Client: The target is a CHAD domain-containing protein from Ignisphaera.

Target sequence: MIEQVNEVIKKLELAVNRHSMRVKQCKKALREYRRGAATDEDVRNSIAKLLRASKAIRKLLEQLNEYSHFDALDGEASERLHLLAFFISEVSVNEELELWHNILTDSNTIIGVEDLHAQLEHLEQLRQLAHKLFDKTKR

Starting nanobody: QVQLVESGGGLVQAEGSLRLSCLVSGDTFSTAILGWYRQAPGKQREFVARILIGRFTNYADSVRGRFTISKDNSKKTLYLQMGSLQPEDTAVYYCRLIGKGDYWGQGTQVTVSS

In silico complex, binder last:
């Protein structure tokens, strides 16, 4: 109900923060890899963590988009969710896309990403779910 | 099966402009990795430009500032606007789609005369 939705909003906020951290960690691992200070396994591990964080956001957005009574949320919770949805679609998705773009530029393959096109489709779904939620929380 | 059809090539004078088009059929266009490559006689095929979803673009240094890649998801068409063309830009230009598979067009000739 409303208490369950507030818990999902909190989980979403944590998942968004974790995703941002994982993007930064991937960038660091890739810099170290290029200068010979990190291994293929280090890069693969950082990318695996990012992929899991990205999927966690999608699951939480799917749960929230099933909720139909956003008007019953207090104004602070609704505004928080509205801002999180905006951040996901405009920041989180674009940060991950930028990472993939930079990796693809440096090589024809991406370590740790078996199906880049599937990951790009996932990011487009993320954007659409976030945009839909943004519209539902509009005052 | 994915098919890519380039058009818009031809003969143009130096400092001129051309717009290449690539019509895509048979696969998901909007999420594909889309790009332009070129091959001059006796040389290896080289990267020109790339566009991802969210309109992230990248260019080869030799064309940066002169060429613009873009796409229209509704028309399933990839574009390359080429400006300030030089004889060194003479090549066969290929579009490329990386989706569930990796596909190339058959190419369109661009010839830049002095």
């Amino acid at each position: 109900m409303i208490e369950q939705v507030n818990e999902v909003i909190k989980k979403l906020e944590l998942a968004v923060n974790r995703h941002s951290m994982r993007v930064k960690q991937c960038k660091k691992a890739l810099r170290e890899y290029r200068r010979g200070a990190a291994t293929d396994e280090d890069v693969r591990n950082s990318i695996a963590k990012l992929l899991r964080a990205s999927k966690a956001i999608r699951k939480l957005l799917e749960q929230l988009n099933e909720y139909s009574h956003f008007d019953a949320l207090d104004g602070e919770a609704s505004e928080r969710l509205h801002l999180l949805a905006f951040f996901i679609s405009e920041v989180s998705v674009n940060e991950e896309l930028e990472l993939w773009h930079n990796i693809l530029t440096d090589s024809n393959t991406i370590i740790g990403v078996e199906d880049l096109h599937a990951q790009l489709e996932h990011l487009e779904q993320l954007r659409q779910l976030a945009h839909k939620l943004f519209d539902k929380t509009k005052r | 099966q994915v098919q890519l059809v380039e058009s818009g090539g031809g003969l143009v004078q130096a400092e001129g402009s051309l717009r290449l088009s690539c019509l895509v059929s048979g696969d998901t266009f909007s999420t594909a990795i889309l790009g332009w490559y070129r091959q001059a006689p006796g040389k290896q095929r080289e990267f020109v430009a790339r566009i991802l979803i969210g309109r992230f673009t990248n260019y080869a240094d030799s064309v940066r500032g002169r060429f613009t890649i873009s796409k229209d998801n509704s028309k399933k068409t990839l574009y390359l606007q080429m400006g300030s063309l030089q004889p060194e830009d003479t090549a066969v230009y290929y579009c490329r789609l990386i989706g569930k598979g990796d596909y190339w067009g058959q190419g369109t000739q661009v010839t830049v005369s002095s």

Consultant: Every structure and binding outcome here is a computed prediction, with nothing measured.

Client: Numbering sequentially along each chain, is binding better after Thr31Arg + Gly99Val in the nanobody, or not?

Consultant: Not. It's predicted to be worse. The substitutions put a long, positive side chain in CDR1 and a branched one in CDR3. Neither design has a reliable placement on the target, so contacts cannot explain the decline. The starting design remains the running best.

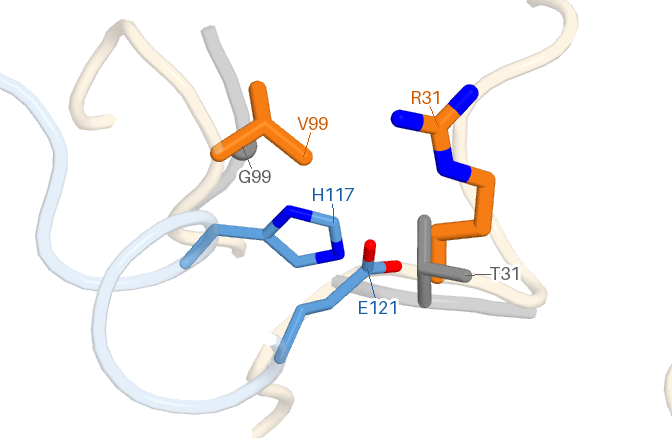
Thr31Arg + Gly99Val near target His117 and Glu121, with the old binder laid onto the new pose, old side chains gray, new ones orange and target residues blue. Throughout, dashed lines are the polar contacts of just the one model drawn; the text counts only contacts that most of the models share.

Client: Is the Gly54Asp + Phe56Asp variant going to bind the target worse?

Consultant: Yes, worse, by prediction. CDR2 gives up a flexible glycine and an aromatic ring for negative charges. The pose is still uncertain, which leaves the cause open, and neither substitution is kept.

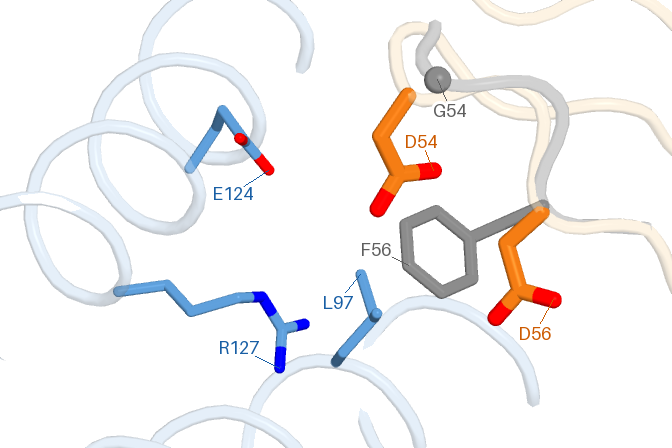
Gly54Asp + Phe56Asp near target Leu97, Glu124 and Arg127, with the old binder laid onto the new pose.

Client: I'm curious whether Ala32Pro + Phe56Tyr + Gly99Ala leaves the target bound more firmly than the running best does.

Consultant: No, less firmly, as modelled. Proline restricts the CDR1 backbone, tyrosine adds a hydroxyl to CDR2, and alanine adds a methyl to CDR3. There are no trustworthy contacts to compare, and the starting design stays.

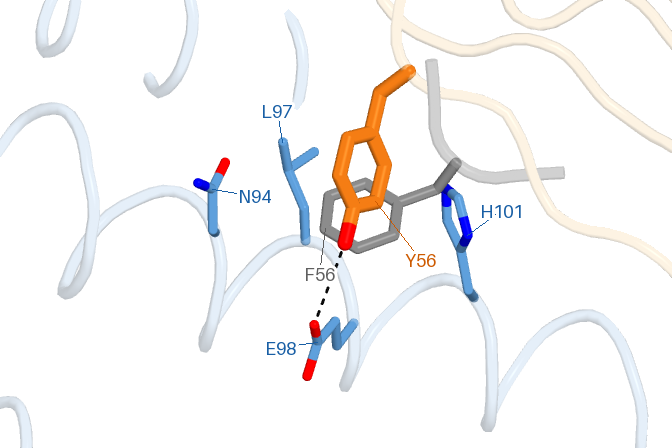
Phe56Tyr beside target Asn94, Leu97, Glu98 and His101.

Client: Does Arg55Asn + Asn58Lys make this a better binder?

Consultant: Yes, a far better one in the predictions, and a credible pose emerges. In CDR2, Lys58 forms a salt bridge with target Asp106, while Asn55 makes no consistent contact. The charge pair may help anchor the loop, though removing the arginine could also matter. Both substitutions enter the running best.

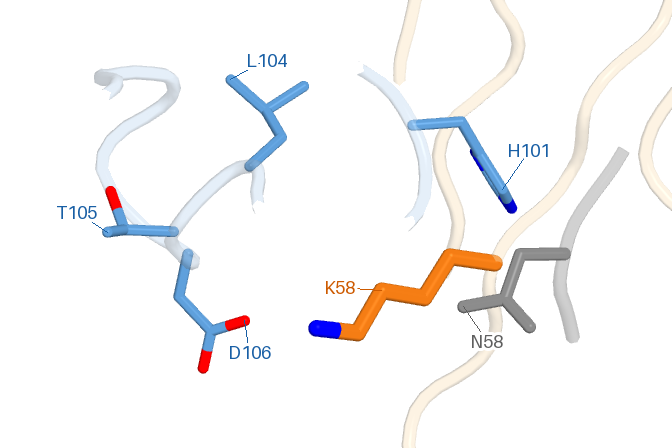
Asn58Lys beside target His101, Leu104, Thr105 and Asp106.

Client: Explain what Ile98Phe + Asp102Thr does to binding.

Consultant: It greatly impairs predicted binding. In the running best, Ile98 of CDR3 rests against target Asn108, and binder Asp102 has no steady partner on the target. With a ring added and a charge removed, this variant has no dependable pose. Those sparse contacts don't explain so large a loss.

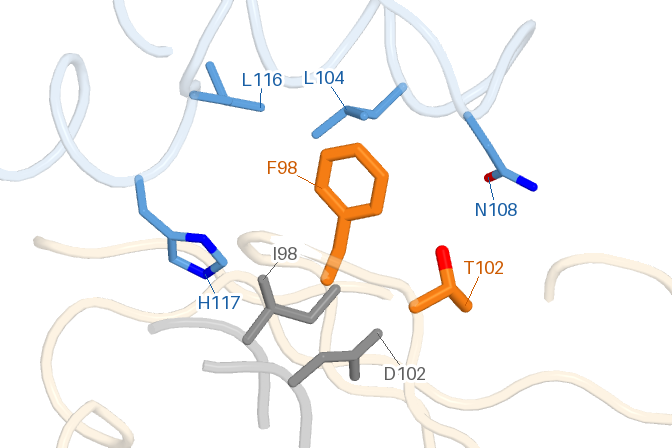
Ile98Phe + Asp102Thr beside target Leu104, Asn108, Leu116 and His117.

Client: Does the Thr31Ile + Ile53Leu variant retain less affinity than the running best?

Consultant: Yes, it is expected to retain far less. Binder Thr31 hydrogen-bonds to target His117 and lies against Glu121 and Glu124, while binder Ile53 meets target Leu97 and Leu120. The variant's placement is uncertain. Losing a hydroxyl among polar neighbours could be responsible, as could moving the branch point at position 53.

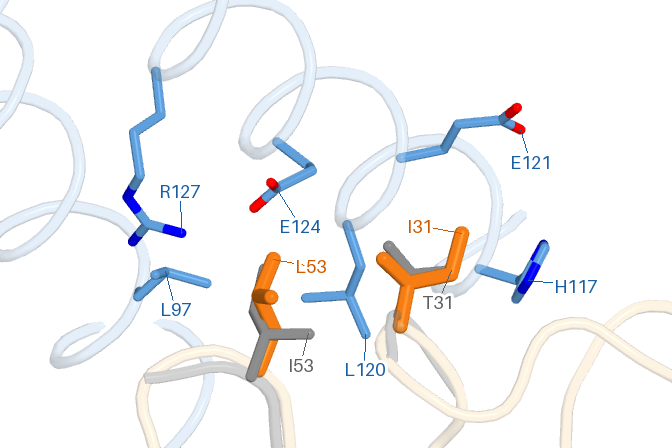
Thr31Ile + Ile53Leu beside target Leu97, His117, Leu120, Glu121 and Glu124.

Client: Is binding better after Thr31Ala + Arg96Tyr, or not?

Consultant: Not. It's computed to be far worse, with no clear pose. Alanine cannot supply threonine's side-chain hydrogen bonding near target His117. Arg96 in CDR3 only grazes target Asn108, but replacing it with a neutral ring might disturb the binder's own loop.

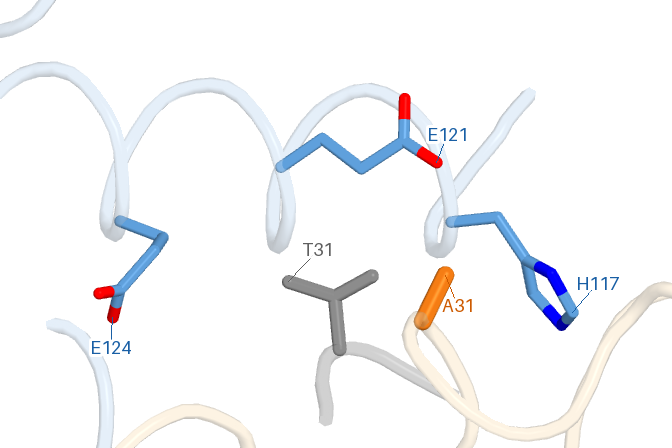
Thr31Ala beside target His117, Glu121 and Glu124.

Client: Is the Asn55Ser + Thr57Ser + Lys58Leu variant going to bind worse?

Consultant: Yes, far worse by prediction, and its position is unresolved. Binder Asn55 has no steady contact to lose, and Thr57 bonds to target His101 through its backbone, which serine could also do. That makes the loss of Lys58's salt bridge to target Asp106 the likeliest cause, though it isn't isolated.

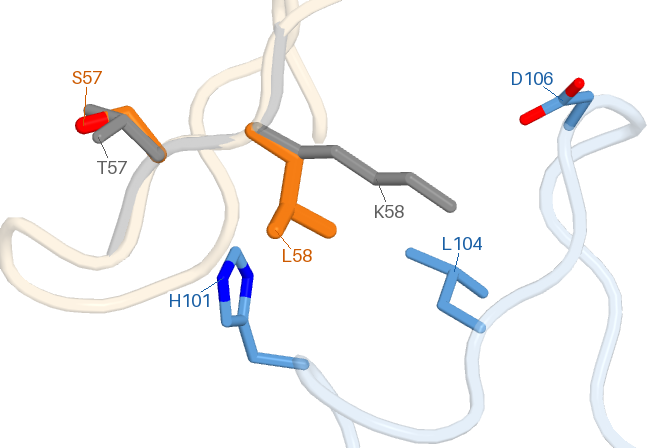
Thr57Ser + Lys58Leu near target His101, Leu104 and Asp106, with the variant laid onto the earlier pose.

Client: I'd appreciate your insight on whether Phe56Leu + Arg96Pro leaves the target bound more firmly.

Consultant: No, far less firmly in the model, without a convincing pose. Binder Phe56 lies against Leu97, Glu98 and His101 on a target helix, and leucine may cover that surface less well. Proline could also distort the base of CDR3, even though Arg96 merely brushes target Asn108.

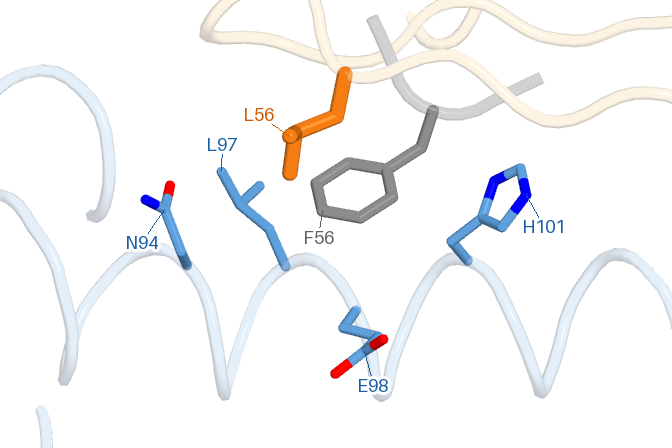
Phe56Leu beside target Asn94, Leu97, Glu98 and His101.

Client: Does Ile33Val + Leu52Tyr + Ile53Tyr make this a better binder?

Consultant: No, a far worse one, as predicted. Binder Ile33 contacts target Leu116 and Leu120, binder Leu52 meets target His101 and Leu104, and binder Ile53 meets target Leu97 and Leu120. Shrinking the first while enlarging the others plausibly spoils the fit to this leucine-rich patch, and no reliable pose remains.

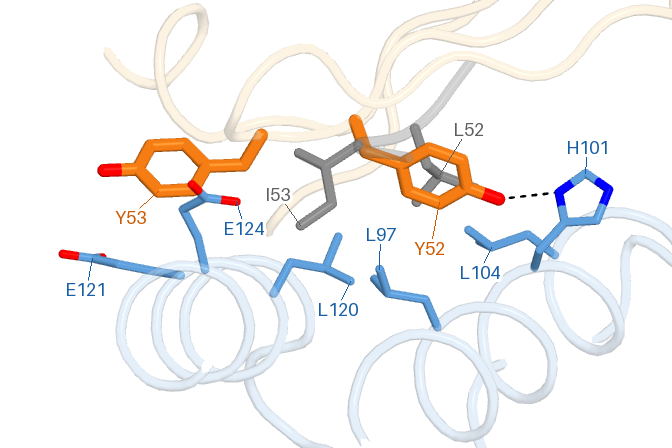
Leu52Tyr + Ile53Tyr beside target Leu97, His101, Leu104 and Leu120.

Client: Explain what Leu34Val + Lys100Arg does to binding.

Consultant: It severely impairs modelled binding and leaves the pose in doubt. Leu34 in CDR1 has no consistent target contact, and Lys100 in CDR3 hardly reaches target His117. The contacts don't account for such a response to conservative substitutions, though altered packing within the nanobody is possible.

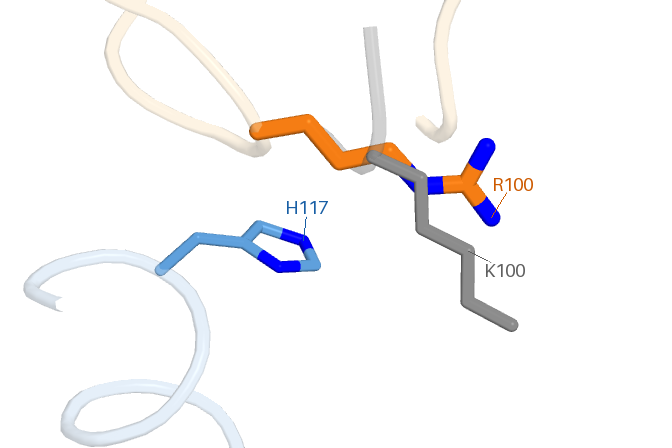
Lys100Arg beside target His117.

Client: Does the Arg50Ile + Leu52Tyr variant retain less affinity than the running best?

Consultant: Yes, far less predicted affinity, with no settled placement. Arg50 in CDR2 lies against target Leu104 and hydrogen-bonds to the backbone of Thr105, a bond isoleucine's side chain cannot make. Tyrosine may also crowd the spot where binder Leu52 meets target His101 and Leu104.

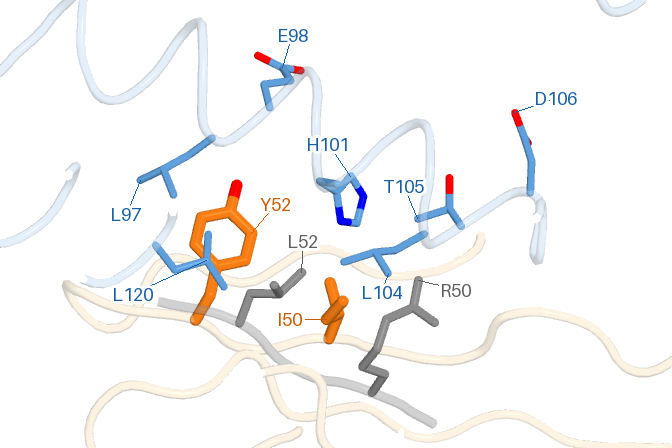
Arg50Ile + Leu52Tyr beside target Leu97, His101, Leu104 and Thr105.

Client: Is binding better after Ile33Arg + Lys58Leu, or not?

Consultant: Not. It's expected to be far worse, and the pose becomes unreliable. Arginine brings a charge to where binder Ile33 touches target Leu116 and Leu120, while leucine removes the charge that pairs with target Asp106. Either mismatch could suffice. The running best still carries only Arg55Asn + Asn58Lys.

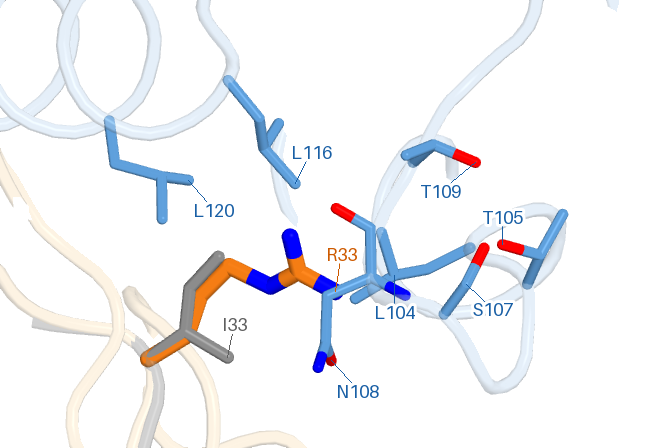
Ile33Arg near target Leu104, Leu116 and Leu120, with the variant laid onto the earlier pose.

Client: Is the Gly54Pro + Gly99Tyr variant going to bind worse?

Consultant: No, it's predicted to bind better, and it becomes the running best. Binder Pro54 rests against target Glu124, where glycine has no steady contact, and binder Tyr99 turns a glancing touch on target His117 into packing. Added surface or stiffer loops may help.

The pose also shifts. Framework Phe47 now meets target His101 and Thr105, binder Arg50 hydrogen-bonds to that histidine, and binder Lys58 pairs with target Glu98 in place of Asp106. Binder Thr31 loses its bond to target His117 and its contact with Glu124, and binder Phe56 leaves target Glu98. Neither substitution can take the credit alone.

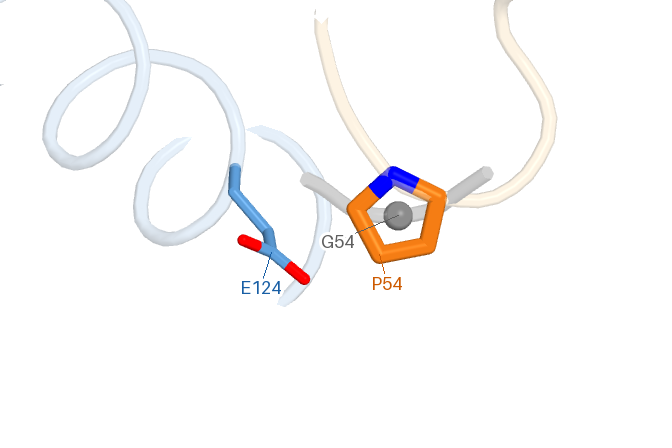
Gly54Pro near target Glu124, with the old binder laid onto the new pose.

Client: I'm curious whether Ile53Ser + Lys58Leu leaves the target bound more firmly than the running best does.

Consultant: No, far less firmly, as computed, with no dependable pose. Small, polar serine is probably a poor replacement for binder Ile53 against target Leu97, Leu120 and Glu124. Binder Lys58 lies along target His101 and forms the salt bridge to Glu98, which leucine cannot. Lys58Leu keeps appearing in poorer variants, though always with other substitutions.

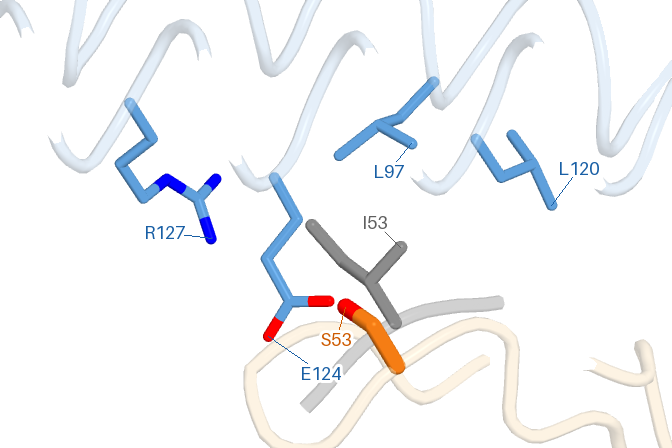
Ile53Ser near target Leu97, Leu120, Glu124 and Arg127, with the variant laid onto the earlier pose.

Client: Does Thr31Trp + Leu52Lys make this a better binder?

Consultant: No, the prediction is a far worse one, with uncertain placement. Binder Leu52 sits among target Leu97, Trp100, His101 and Leu120, where burying a lysine's charge would probably be costly. Binder Thr31 only skims target His117 and Glu121, and whether tryptophan fits there is unclear.

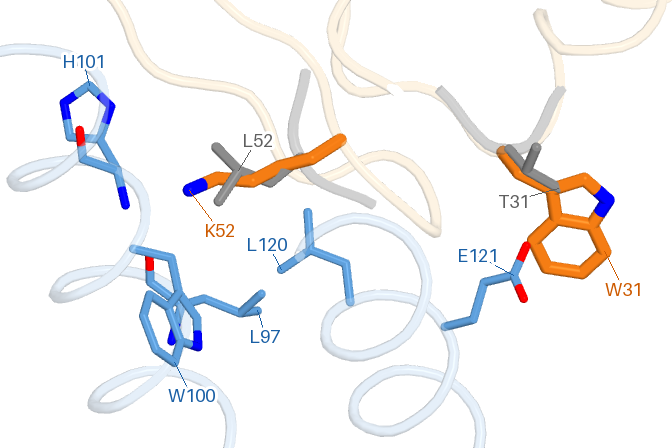
Thr31Trp + Leu52Lys near target Leu97, Trp100, His101, Leu120 and Glu121, with the variant laid onto the earlier pose.

Client: Explain what Phe56His + Tyr99Met does to binding.

Consultant: It impairs predicted binding. Binder Phe56 covers target Asn94 and Leu97, whereas histidine keeps only Leu97. Methionine meets target His117 as tyrosine does. Elsewhere, binder Leu52 loses target Trp100, and binder Pro54 loses target Glu124. This suggests looser packing across CDR2, and the running best stays.

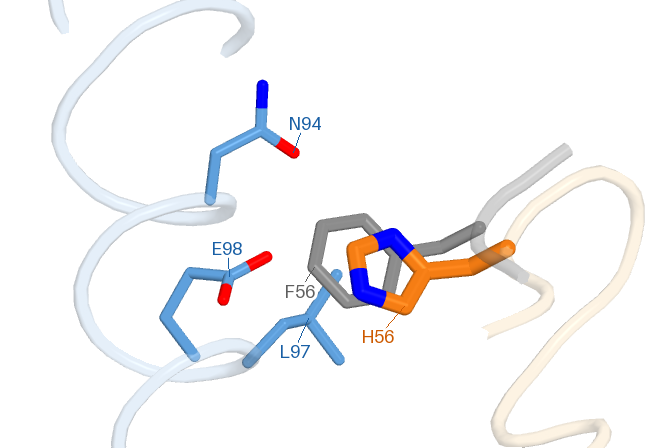
Phe56His beside target Asn94, Leu97 and Glu98.

Client: Does the Thr31Asn + Ile98Phe + Asp102Thr variant retain less affinity than the running best?

Consultant: No, it's predicted to hold more, and it becomes the running best. Where binder Ile98 just grazes target Leu104, phenylalanine nestles against Leu104, Thr109, Ile110 and Leu116, apparently filling a largely nonpolar patch. Binder Thr102 packs against target Asn108 and hydrogen-bonds to its backbone, where aspartate scarcely makes contact. Binder Asn31 rests on target His117, which threonine only skims. Meanwhile, binder Arg96 gains a bond to the backbone of target Ser107, and binder Tyr99 loses its packing on target His117.

Ile98Phe + Asp102Thr is the same pair that fares far worse in the earlier background. The difference may come from the shifted pose with Pro54 and Tyr99, from Asn31, or from both.

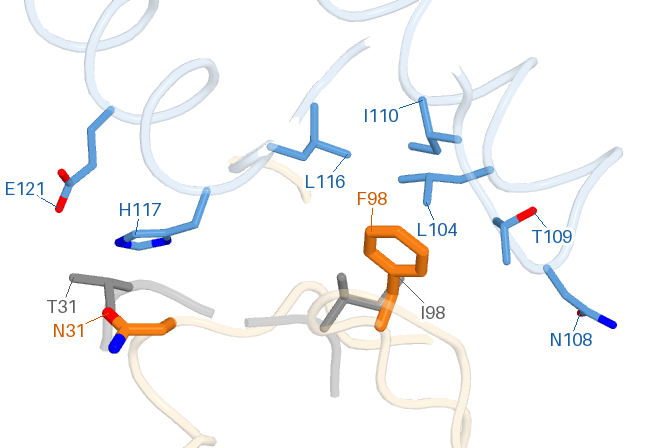
Thr31Asn + Ile98Phe beside target Leu104, Thr109, Ile110, Leu116 and His117.

Client: Which design is best overall?

Consultant: That last variant, which has a confidently modelled interface and is predicted to bind far better than the start. It carries Thr31Asn + Gly54Pro + Arg55Asn + Asn58Lys + Ile98Phe + Gly99Tyr + Asp102Thr.

Final sequence: QVQLVESGGGLVQAEGSLRLSCLVSGDTFSNAILGWYRQAPGKQREFVARILIPNFTKYADSVRGRFTISKDNSKKTLYLQMGSLQPEDTAVYYCRLFYKGTYWGQGTQVTVSS

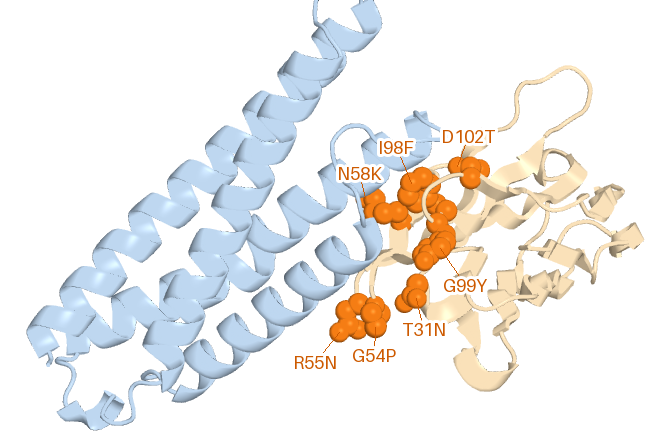
The whole final complex, with the target pale blue, the binder pale orange and side chains that differ from the start as orange spheres.

Client: What does this target want from a binder?

Consultant: The predictions favor nonpolar side chains over the target's helical patch of Leu97, Leu104, Leu116 and Leu120. The binder supplies medium-sized aliphatic ones at Ile33, Leu52 and Ile53, and aromatic rings at Phe56 and Phe98, the latter depending on its background. Binder Asn31, Phe47 and Pro54 add packing against more polar neighbours.

Around that patch, they favor a positive charge at binder Lys58 to pair with target Glu98, and binder Arg50 to hydrogen-bond with target His101 and Thr105. Binder Arg96 and Thr102 provide hydrogen bonds to the target backbone at Leu104, Ser107 and Asn108.

They disfavor variants that put charge at binder positions 33 or 52, tyrosine at 52 or 53, or smaller side chains at 33, 53 or 56, as well as those that replace Arg50, Lys58 or Arg96. Because the substitutions all come in groups, each preference is an inference, and one that may change when the pose moves.